Mutations in a minibinder against a Streptomyces DUF4429 protein

The target was a DUF4429 domain-containing protein from Streptomyces.

Target sequence: MDIQVKGVLGTISYDGEWVTITKAPVGPKPAPVRIRAADITGTRFKAGSLLMHGYVQFVLPGSLAAGEKSGLTHGGRPPYEDPHSLSIPRKSNDAAEKLIAAVEQARS

Starting binder sequence: SLKKLVRLLAKNLLIQIVEMKAFYKRAQTNIIMIIMLEEVLGRELSEKEKKKIVKLAAKAFEEIKKEHPEEFGHINLN

Modelled complex:
């Protein structure tokens, strides 16, 4: 069964094989990003709070370039331009944890 | 007060914009402010409330940028 996470200006879904990140900006819609769970080398999660949104970030071998240049990106918030991440509100924390757990199970 | 809450959330959004190196258009920041306020209040906002929040947020962003120009003065919320 698909798991859906409602994020800030977008959504993340997982169908058991593919993570799909769909941005829903005001204006031109970018193409959805699809990531095979088997290709994910890590996940990062920060729970949203009442005053600050959290995030979900999927790490792929190619995405290390952005983090490696800053050195701080691994412990910091993903930049807006990172296509493999999405900010989440507090109400989506439980769905995000469920999606991440399913992805982690599938990639091991 | 509502005005103080909107200002707090506006400052937190500006901090988040800097952290993410985000580039948002005005319509996007309006949507994000509404999401943040709905989360804090625990309810959906009416259309009248949304219009009021958009106006309060615009004023708060300008005031905060003037008070902290080194941190936020470069942010363009067109």
């Amino acid at each position: 069964m698909d798991i859906q996470v409602k994020g800030v200006l977008g959504t993340i879904s997982y169908d058991g094989e593919w993570v799909t990140i769909t941005k829903a900006p005001v204006g031109p819609k970018p193409a959805p990003v699809r990531i095979r769970a088997a290709d994910i080398t890590g996940t990062r999660f920060k729970a949203g709070s009442l005053l600050m949104h959290g995030y979900v970030q999927f790490v792929l071998p190619g995405s290390l370039a952005a983090g490696e240049k800053s050195g701080l990106t691994h412990g910091g918030r993903p930049p807006y331009e990172d296509p493999h991440s999405l900010s989440i509100p507090r109400k989506s924390n439980d769905a995000a944890e469920k999606l991440i757990a399913a992805v982690e199970q599938a990639r091991s | 007060s509502l005005k103080k809450l909107v200002r707090l959330l506006a400052k937190n959004l500006l901090i988040q914009i800097v952290e993410m190196k985000a580039f948002y258009k005005r319509a996007q920041t309006n949507i994000i402010m509404i999401i943040m306020l709905e989360e804090v209040l625990g309810r959906e906002l009416s259309e009248k409330e949304k219009k009021k929040i958009v106006k309060l947020a615009a004023k708060a962003f300008e005031e905060i940028k003037k008070e902290h120009p080194e941190e936020f003065g470069h942010i363009n919320l067109n």

All structures and outcomes described here were computed, and none was measured.

1. M20Y and I31Y were applied to the starting binder, the first baseline. Met20, in helix 1, lay against target Arg77 and Tyr80 and shared a backbone hydrogen bond with Tyr80; Ile31, in helix 2, touched target Leu9. Predicted binding was greatly reduced. The variant could not be placed reliably, so crowding by either new ring remained only a possibility.

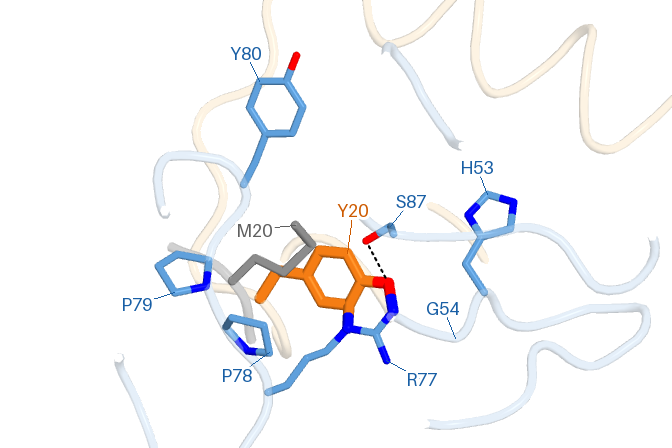
M20Y near target Arg77, Tyr80 and Ser87, with the old side chain gray, the new one orange and target residues blue. Each close-up shows one of several predicted models, with close polar atoms joined by dashes; the text counts only contacts that most of the models share.

2. E19D shortened a helix 1 side chain that rested on target Arg77, while A22V enlarged a loop residue touching target Tyr80. The variant came out far behind in the prediction. No dependable binding arrangement emerged; lost reach at position 19 or added branching at position 22 could have been responsible.

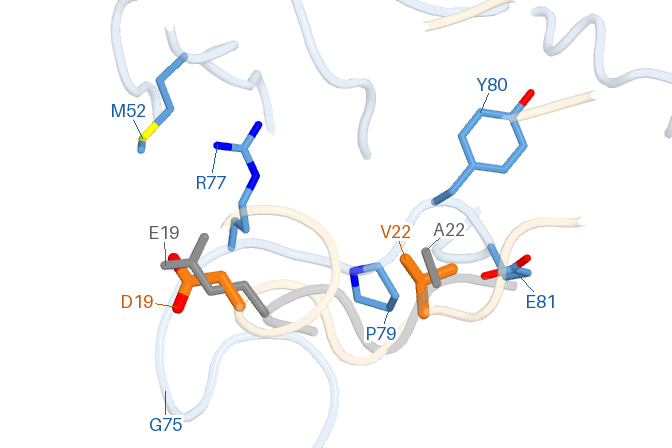
E19D and A22V near target Arg77 and Tyr80.

3. N12A removed a helix 1 amide that touched target Met52 and hydrogen-bonded to the backbone of target Leu51. L37M changed a helix 2 residue with no persistent target contact. The modelled interface improved, and this variant became the baseline. Ala12 only grazed Leu51 and Met52, and Met37 made no lasting contact, so the contacts did not explain the gain. Alanine's preference for helices may have contributed.

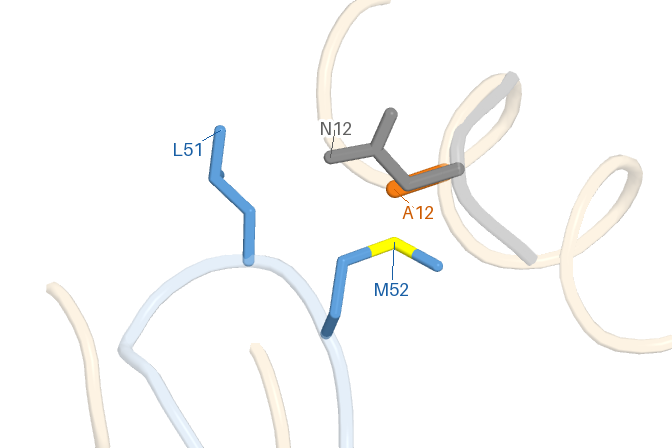
N12A beside target Leu51 and Met52.

4. F23P replaced a loop phenylalanine whose backbone hydrogen-bonded to target Tyr80. Predicted affinity increased, and the mutation was carried forward. Pro23 nestled against target Val26 and Tyr80, while binder Ala12 gained contact with target Leu51, and binder Gln28 with Val26. Proline's ring restricts the backbone, and it probably held the loop in a suitable shape while presenting a compact nonpolar surface.

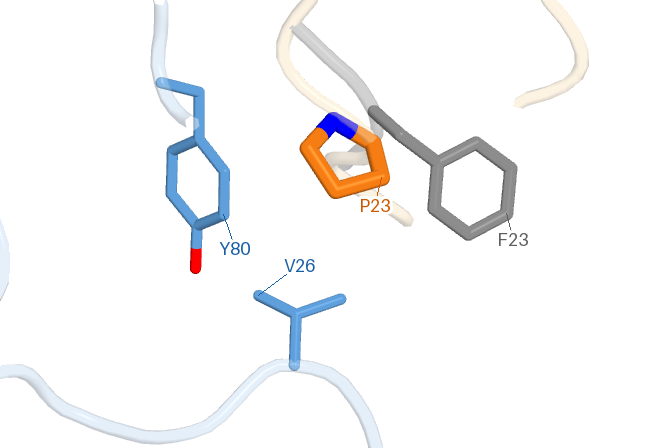
F23P beside target Val26 and Tyr80.

5. P23V put valine in place of the proline touching target Val26 and Tyr80. The variant was inferior to the baseline by the score. Val23 made a backbone hydrogen bond to Tyr80 but lacked proline's packing, and binder Ala12 and Glu19 lost contact with target Leu51 and Arg77, respectively. A small nonpolar side chain was apparently insufficient without proline's geometry.

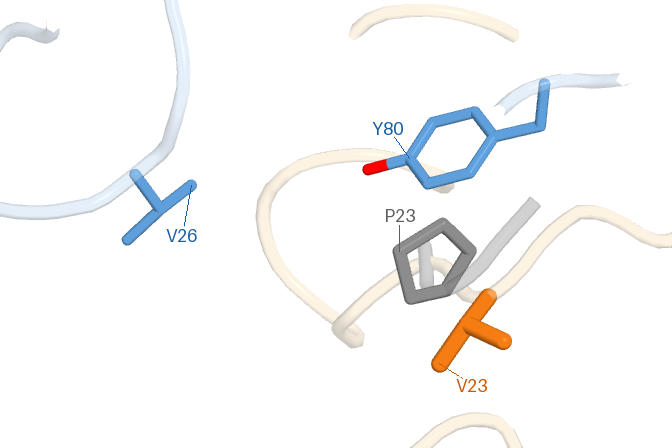
P23V beside target Val26 and Tyr80.

6. M20E introduced a negative charge where methionine lay against target Arg77 and Tyr80. Predicted affinity decreased sharply. Yet Glu20 kept its Tyr80 contacts, formed a salt bridge with Arg77 and hydrogen-bonded to target Ser87. Elsewhere, binder Ala12 and Gln16 lost contacts in the target's Leu51–Met52 stretch, although Gln16 gained one with target His53. The new polar bonds may not have repaid the cost of stripping water from a carboxylate.

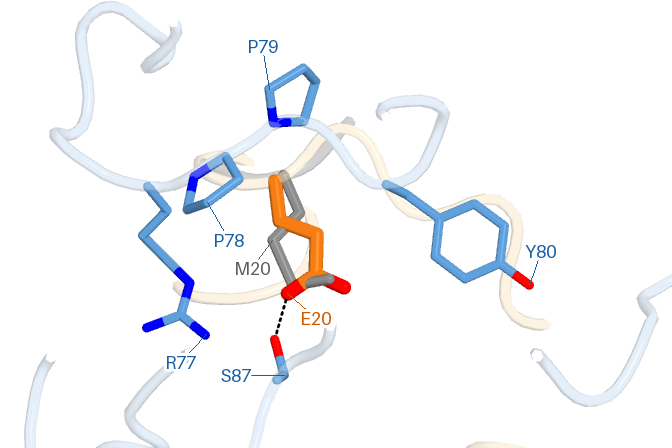
M20E among target Arg77, Tyr80 and Ser87.

7. P23M replaced the loop proline next to target Val26 and Tyr80, and M36T shortened a helix 2 residue resting on target His53. The modelled interface deteriorated. Met23 scarcely reached Tyr80, and Thr36 only brushed target Leu50 and His53. Packing thinned at both sites, and either loss could have accounted for the result.

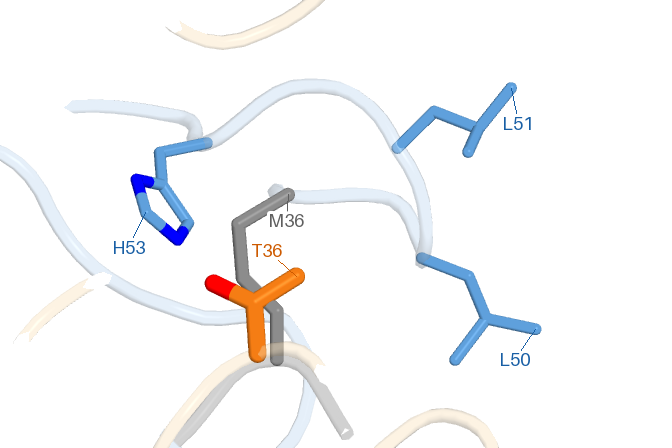
M36T near target Leu50, Leu51 and His53.

8. M36H and E39M altered neighbouring turns of helix 2. Met36 touched target His53, while Glu39 lay along target Arg90 and Lys91, with a salt bridge to the former and a hydrogen bond to the latter's backbone. Predicted binding was much reduced. His36 hydrogen-bonded to the backbone of target Leu50 and touched target Leu51; Met39 met target Pro89 and Arg90 without polar bonds. Losing the charge pair was a plausible cause, though inseparable from the change at position 36.

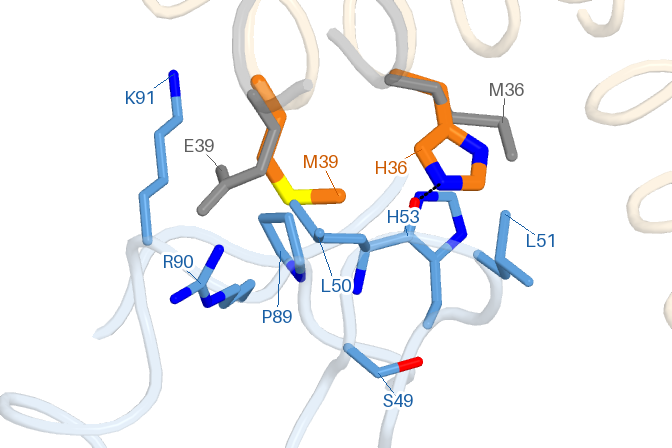
M36H and E39M near target Leu50, His53, Arg90 and Lys91.

9. A12N restored asparagine where alanine touched target Leu51, and M36T replaced the methionine against target His53. In the prediction, the pair came out behind. Asn12 touched target Met52 and hydrogen-bonded to the Leu51 backbone, and Thr36 hydrogen-bonded to His53. However, binder Gln16 lost its own bond to the Leu51 backbone, suggesting that the two amides competed for one partner.

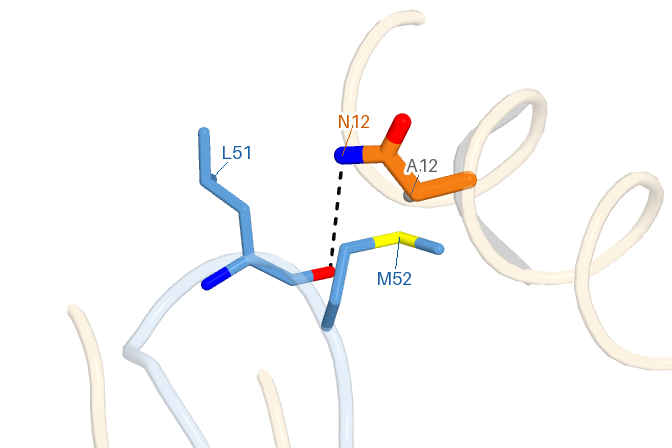
A12N beside target Leu51 and Met52.

10. K21L changed a loop residue in marginal contact with target Tyr80, and I32T changed a helix 2 residue seated on target Val8 and Leu9. Predicted affinity decreased. Leu21 reached target Thr73, but Thr32 only skimmed Val8, Leu9 and target His53, and binder Met20 lost its packing against Tyr80. The smaller, polar threonine probably covered the nonpolar patch poorly, although neither mutation was tested alone.

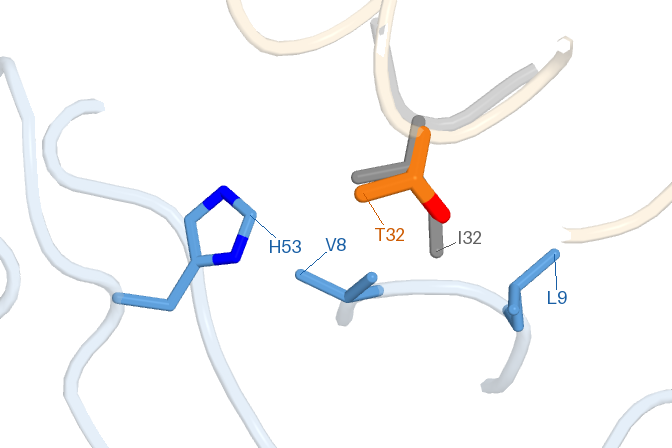
I32T near target Val8, Leu9 and His53.

11. Q16F replaced a helix 1 glutamine that touched target Met52 and hydrogen-bonded to the backbones of target Leu51 and His53. It was paired with A22V, in the loop against target Tyr80. By the score, the variant was far inferior, and its position on the target was uncertain. Phenylalanine could not supply glutamine's hydrogen bonds, but A22V, shared with variant 2, was also suspect.

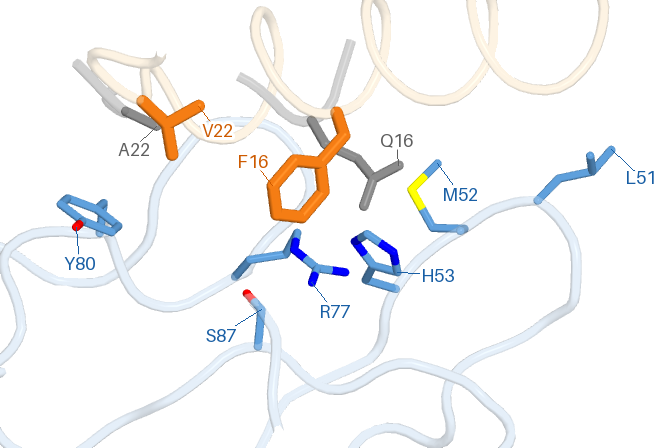
Q16F and A22V near target Leu51, Met52, His53 and Tyr80.

12. I31K placed a charge where isoleucine touched target Leu9, and E39Y removed the carboxylate that engaged target Arg90 and Lys91. Predicted binding was severely reduced, with no trustworthy model of the complex. A charge beside a leucine and a lost salt bridge were both reasonable explanations.

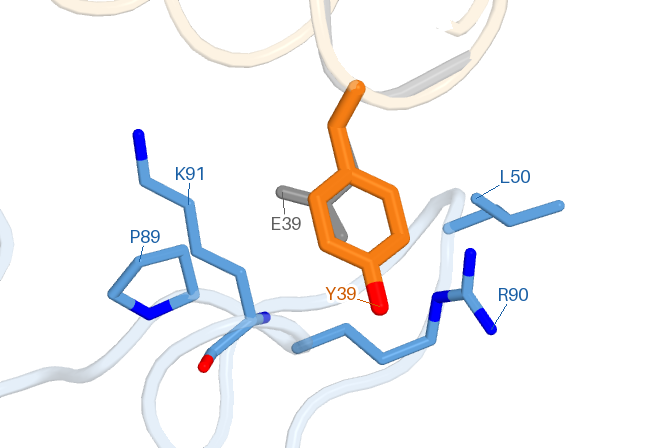
E39Y near target Arg90 and Lys91, with the variant laid onto the baseline's pose.

13. L9F enlarged a helix 1 residue that grazed target Leu50 and Leu51, while P23Y replaced the proline against target Val26 and Tyr80. The modelled interface deteriorated. Binder Phe9 settled against both leucines, but Tyr23 made only a backbone hydrogen bond to Tyr80, and binder Gln16 lost its bond to the Leu51 backbone. As in variant 5, removing proline was a likely cost, and it could have masked any benefit from Phe9.

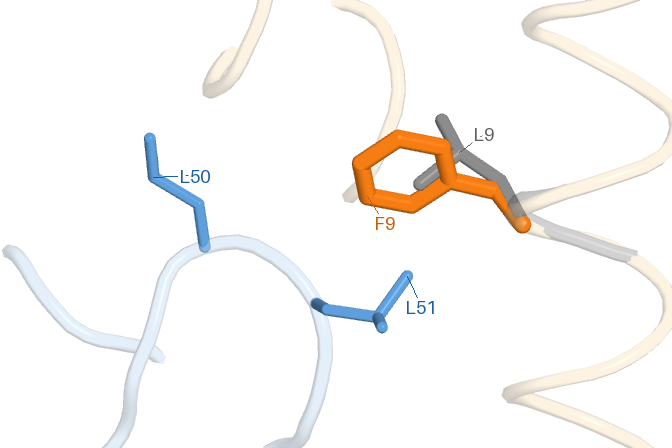
L9F beside target Leu50 and Leu51.

14. I31W substituted tryptophan for the helix 2 isoleucine touching target Leu9. Predicted binding was essentially unchanged, and the baseline kept isoleucine. Trp31 rested on the same leucine and found no new partner. The site seemed to have room for a large hydrophobic side chain without rewarding it, which made bulk at position 31 a less likely explanation for variant 1.

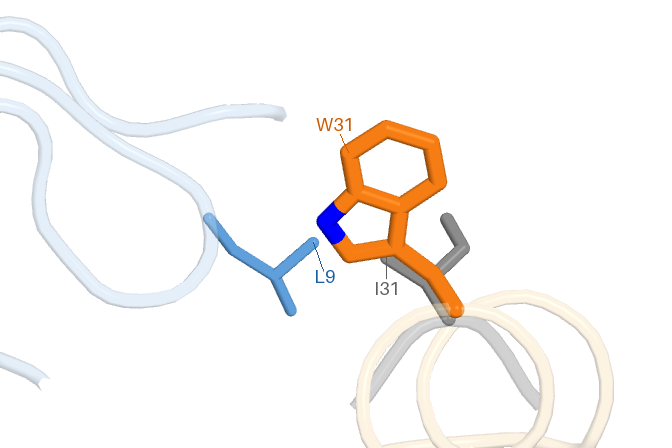
I31W beside target Leu9.

15. A12Y enlarged the helix 1 alanine touching target Leu51, and I35E added a charge at a helix 2 position without stable target contact. Predicted binding improved, and both mutations entered the baseline. Tyr12 spanned target Leu51 and Met52, and Glu35 formed a salt bridge with target Lys6. Binder Gln16 and Glu39 also gained packing against target His53 and Leu50, respectively. Broader nonpolar coverage, the new charge pair or both may have produced the gain.

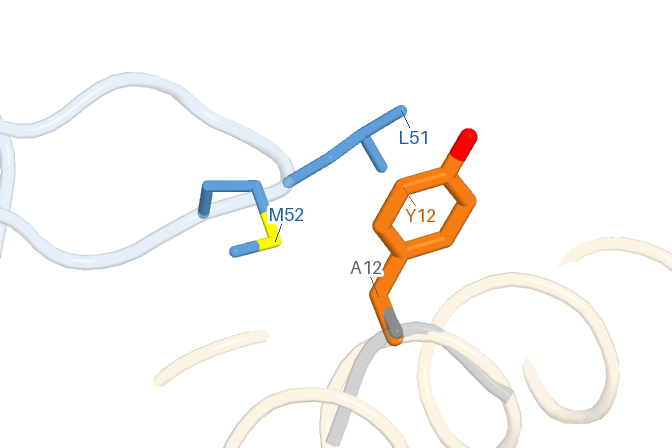
A12Y beside target Leu51 and Met52.

16. M20S shortened the methionine lying against target Arg77 and Tyr80. The variant came out behind the new baseline in the prediction. Ser20 kept the Arg77 contact and the backbone hydrogen bond but no longer packed against Tyr80, and binder Glu39 lost contact with target Leu50. A new salt bridge from binder Glu19 to Arg77 apparently did not compensate for the missing nonpolar surface.

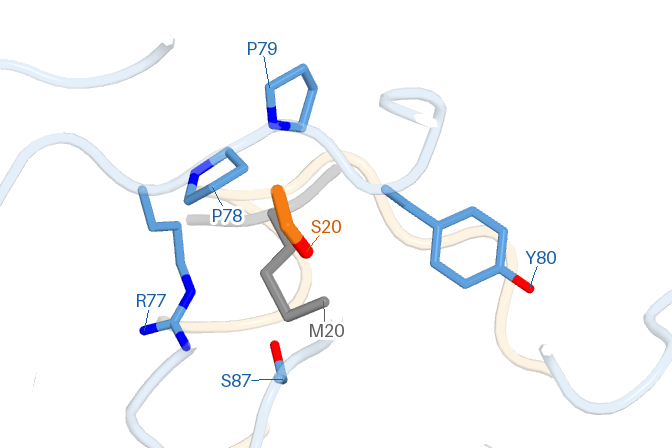
M20S among target Arg77, Tyr80 and Ser87.

17. M20K put a positive charge at the position touching target Arg77 and Tyr80, and I32F put an aromatic ring where isoleucine met target Val8 and Leu9. A large decrease in predicted affinity followed, and the binding geometry was left unresolved. Repulsion between Lys20 and Arg77 was plausible, as was crowding by Phe32.

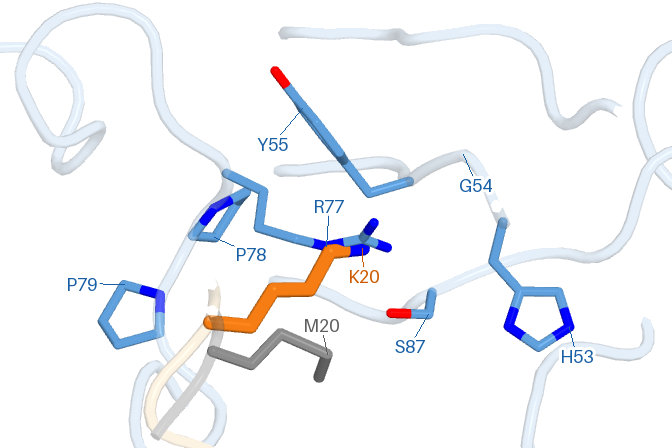
M20K near target His53, Arg77 and Ser87, with the variant laid onto the baseline's pose.

18. M20E, at the contact with target Arg77 and Tyr80, was combined with M36I, at the contact with target His53. The modelled interface deteriorated greatly. Glu20 again bonded to Arg77 and target Ser87 but lacked packing against Tyr80, and Ile36 hardly reached His53 or target Leu50. Binder Leu8 and Gln16 lost contacts with target Leu51, as did binder Ala22 with Tyr80. Variant 6 suggested that M20E alone could have caused a decline this large.

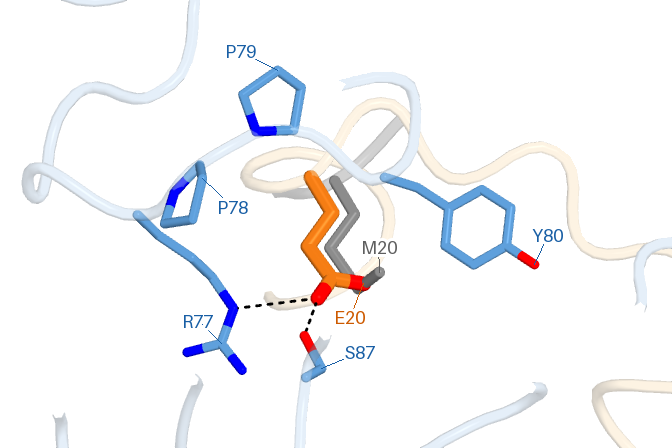
M20E among target Arg77, Tyr80 and Ser87.

The best design overall was variant 15, which differed from the start by N12Y, F23P, I35E and L37M. It came out far ahead of the starting binder in the prediction, and its interface was modelled with confidence.

Final binder sequence: SLKKLVRLLAKYLLIQIVEMKAPYKRAQTNIIMIEMMEEVLGRELSEKEKKKIVKLAAKAFEEIKKEHPEEFGHINLN

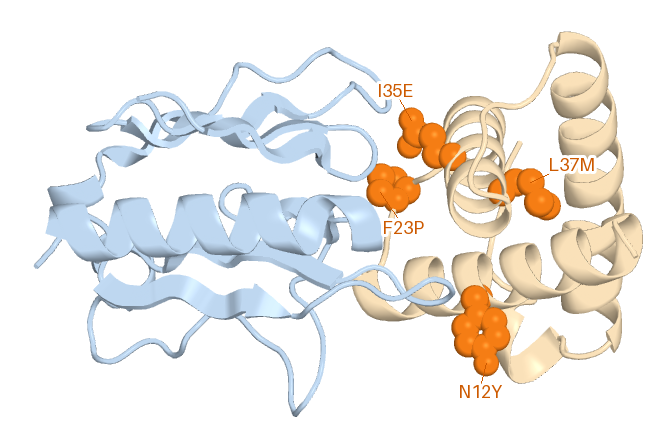
The final complex, with the target pale blue, the binder pale orange and side chains that differ from the start as orange spheres.

The predictions favored a binder that covered the target's nonpolar loop residues with two helices and their connecting loop. The clearest preferences were for methionine at position 20, long, flexible and uncharged against target Arg77 and Tyr80, and for proline at position 23, against target Val26 and Tyr80. Position 31 accepted either isoleucine or tryptophan beside target Leu9.

Other preferences rested on paired mutations and were less certain. In helix 1, they were an aromatic ring at position 12 over target Leu51 and Met52, and glutamine at 16 to bond with the nearby target backbone. In helix 2, they were isoleucine at 32 on target Val8 and Leu9, methionine at 36 on target His53, and glutamates at 35 and 39 facing target Lys6 and Arg90–Lys91, respectively.

The predictions disfavored charged or small polar residues at position 20, every tested replacement of Pro23 and, more tentatively, valine in place of Ala22. Added hydrogen bonds and salt bridges did not improve predicted binding where they came at the expense of existing nonpolar packing.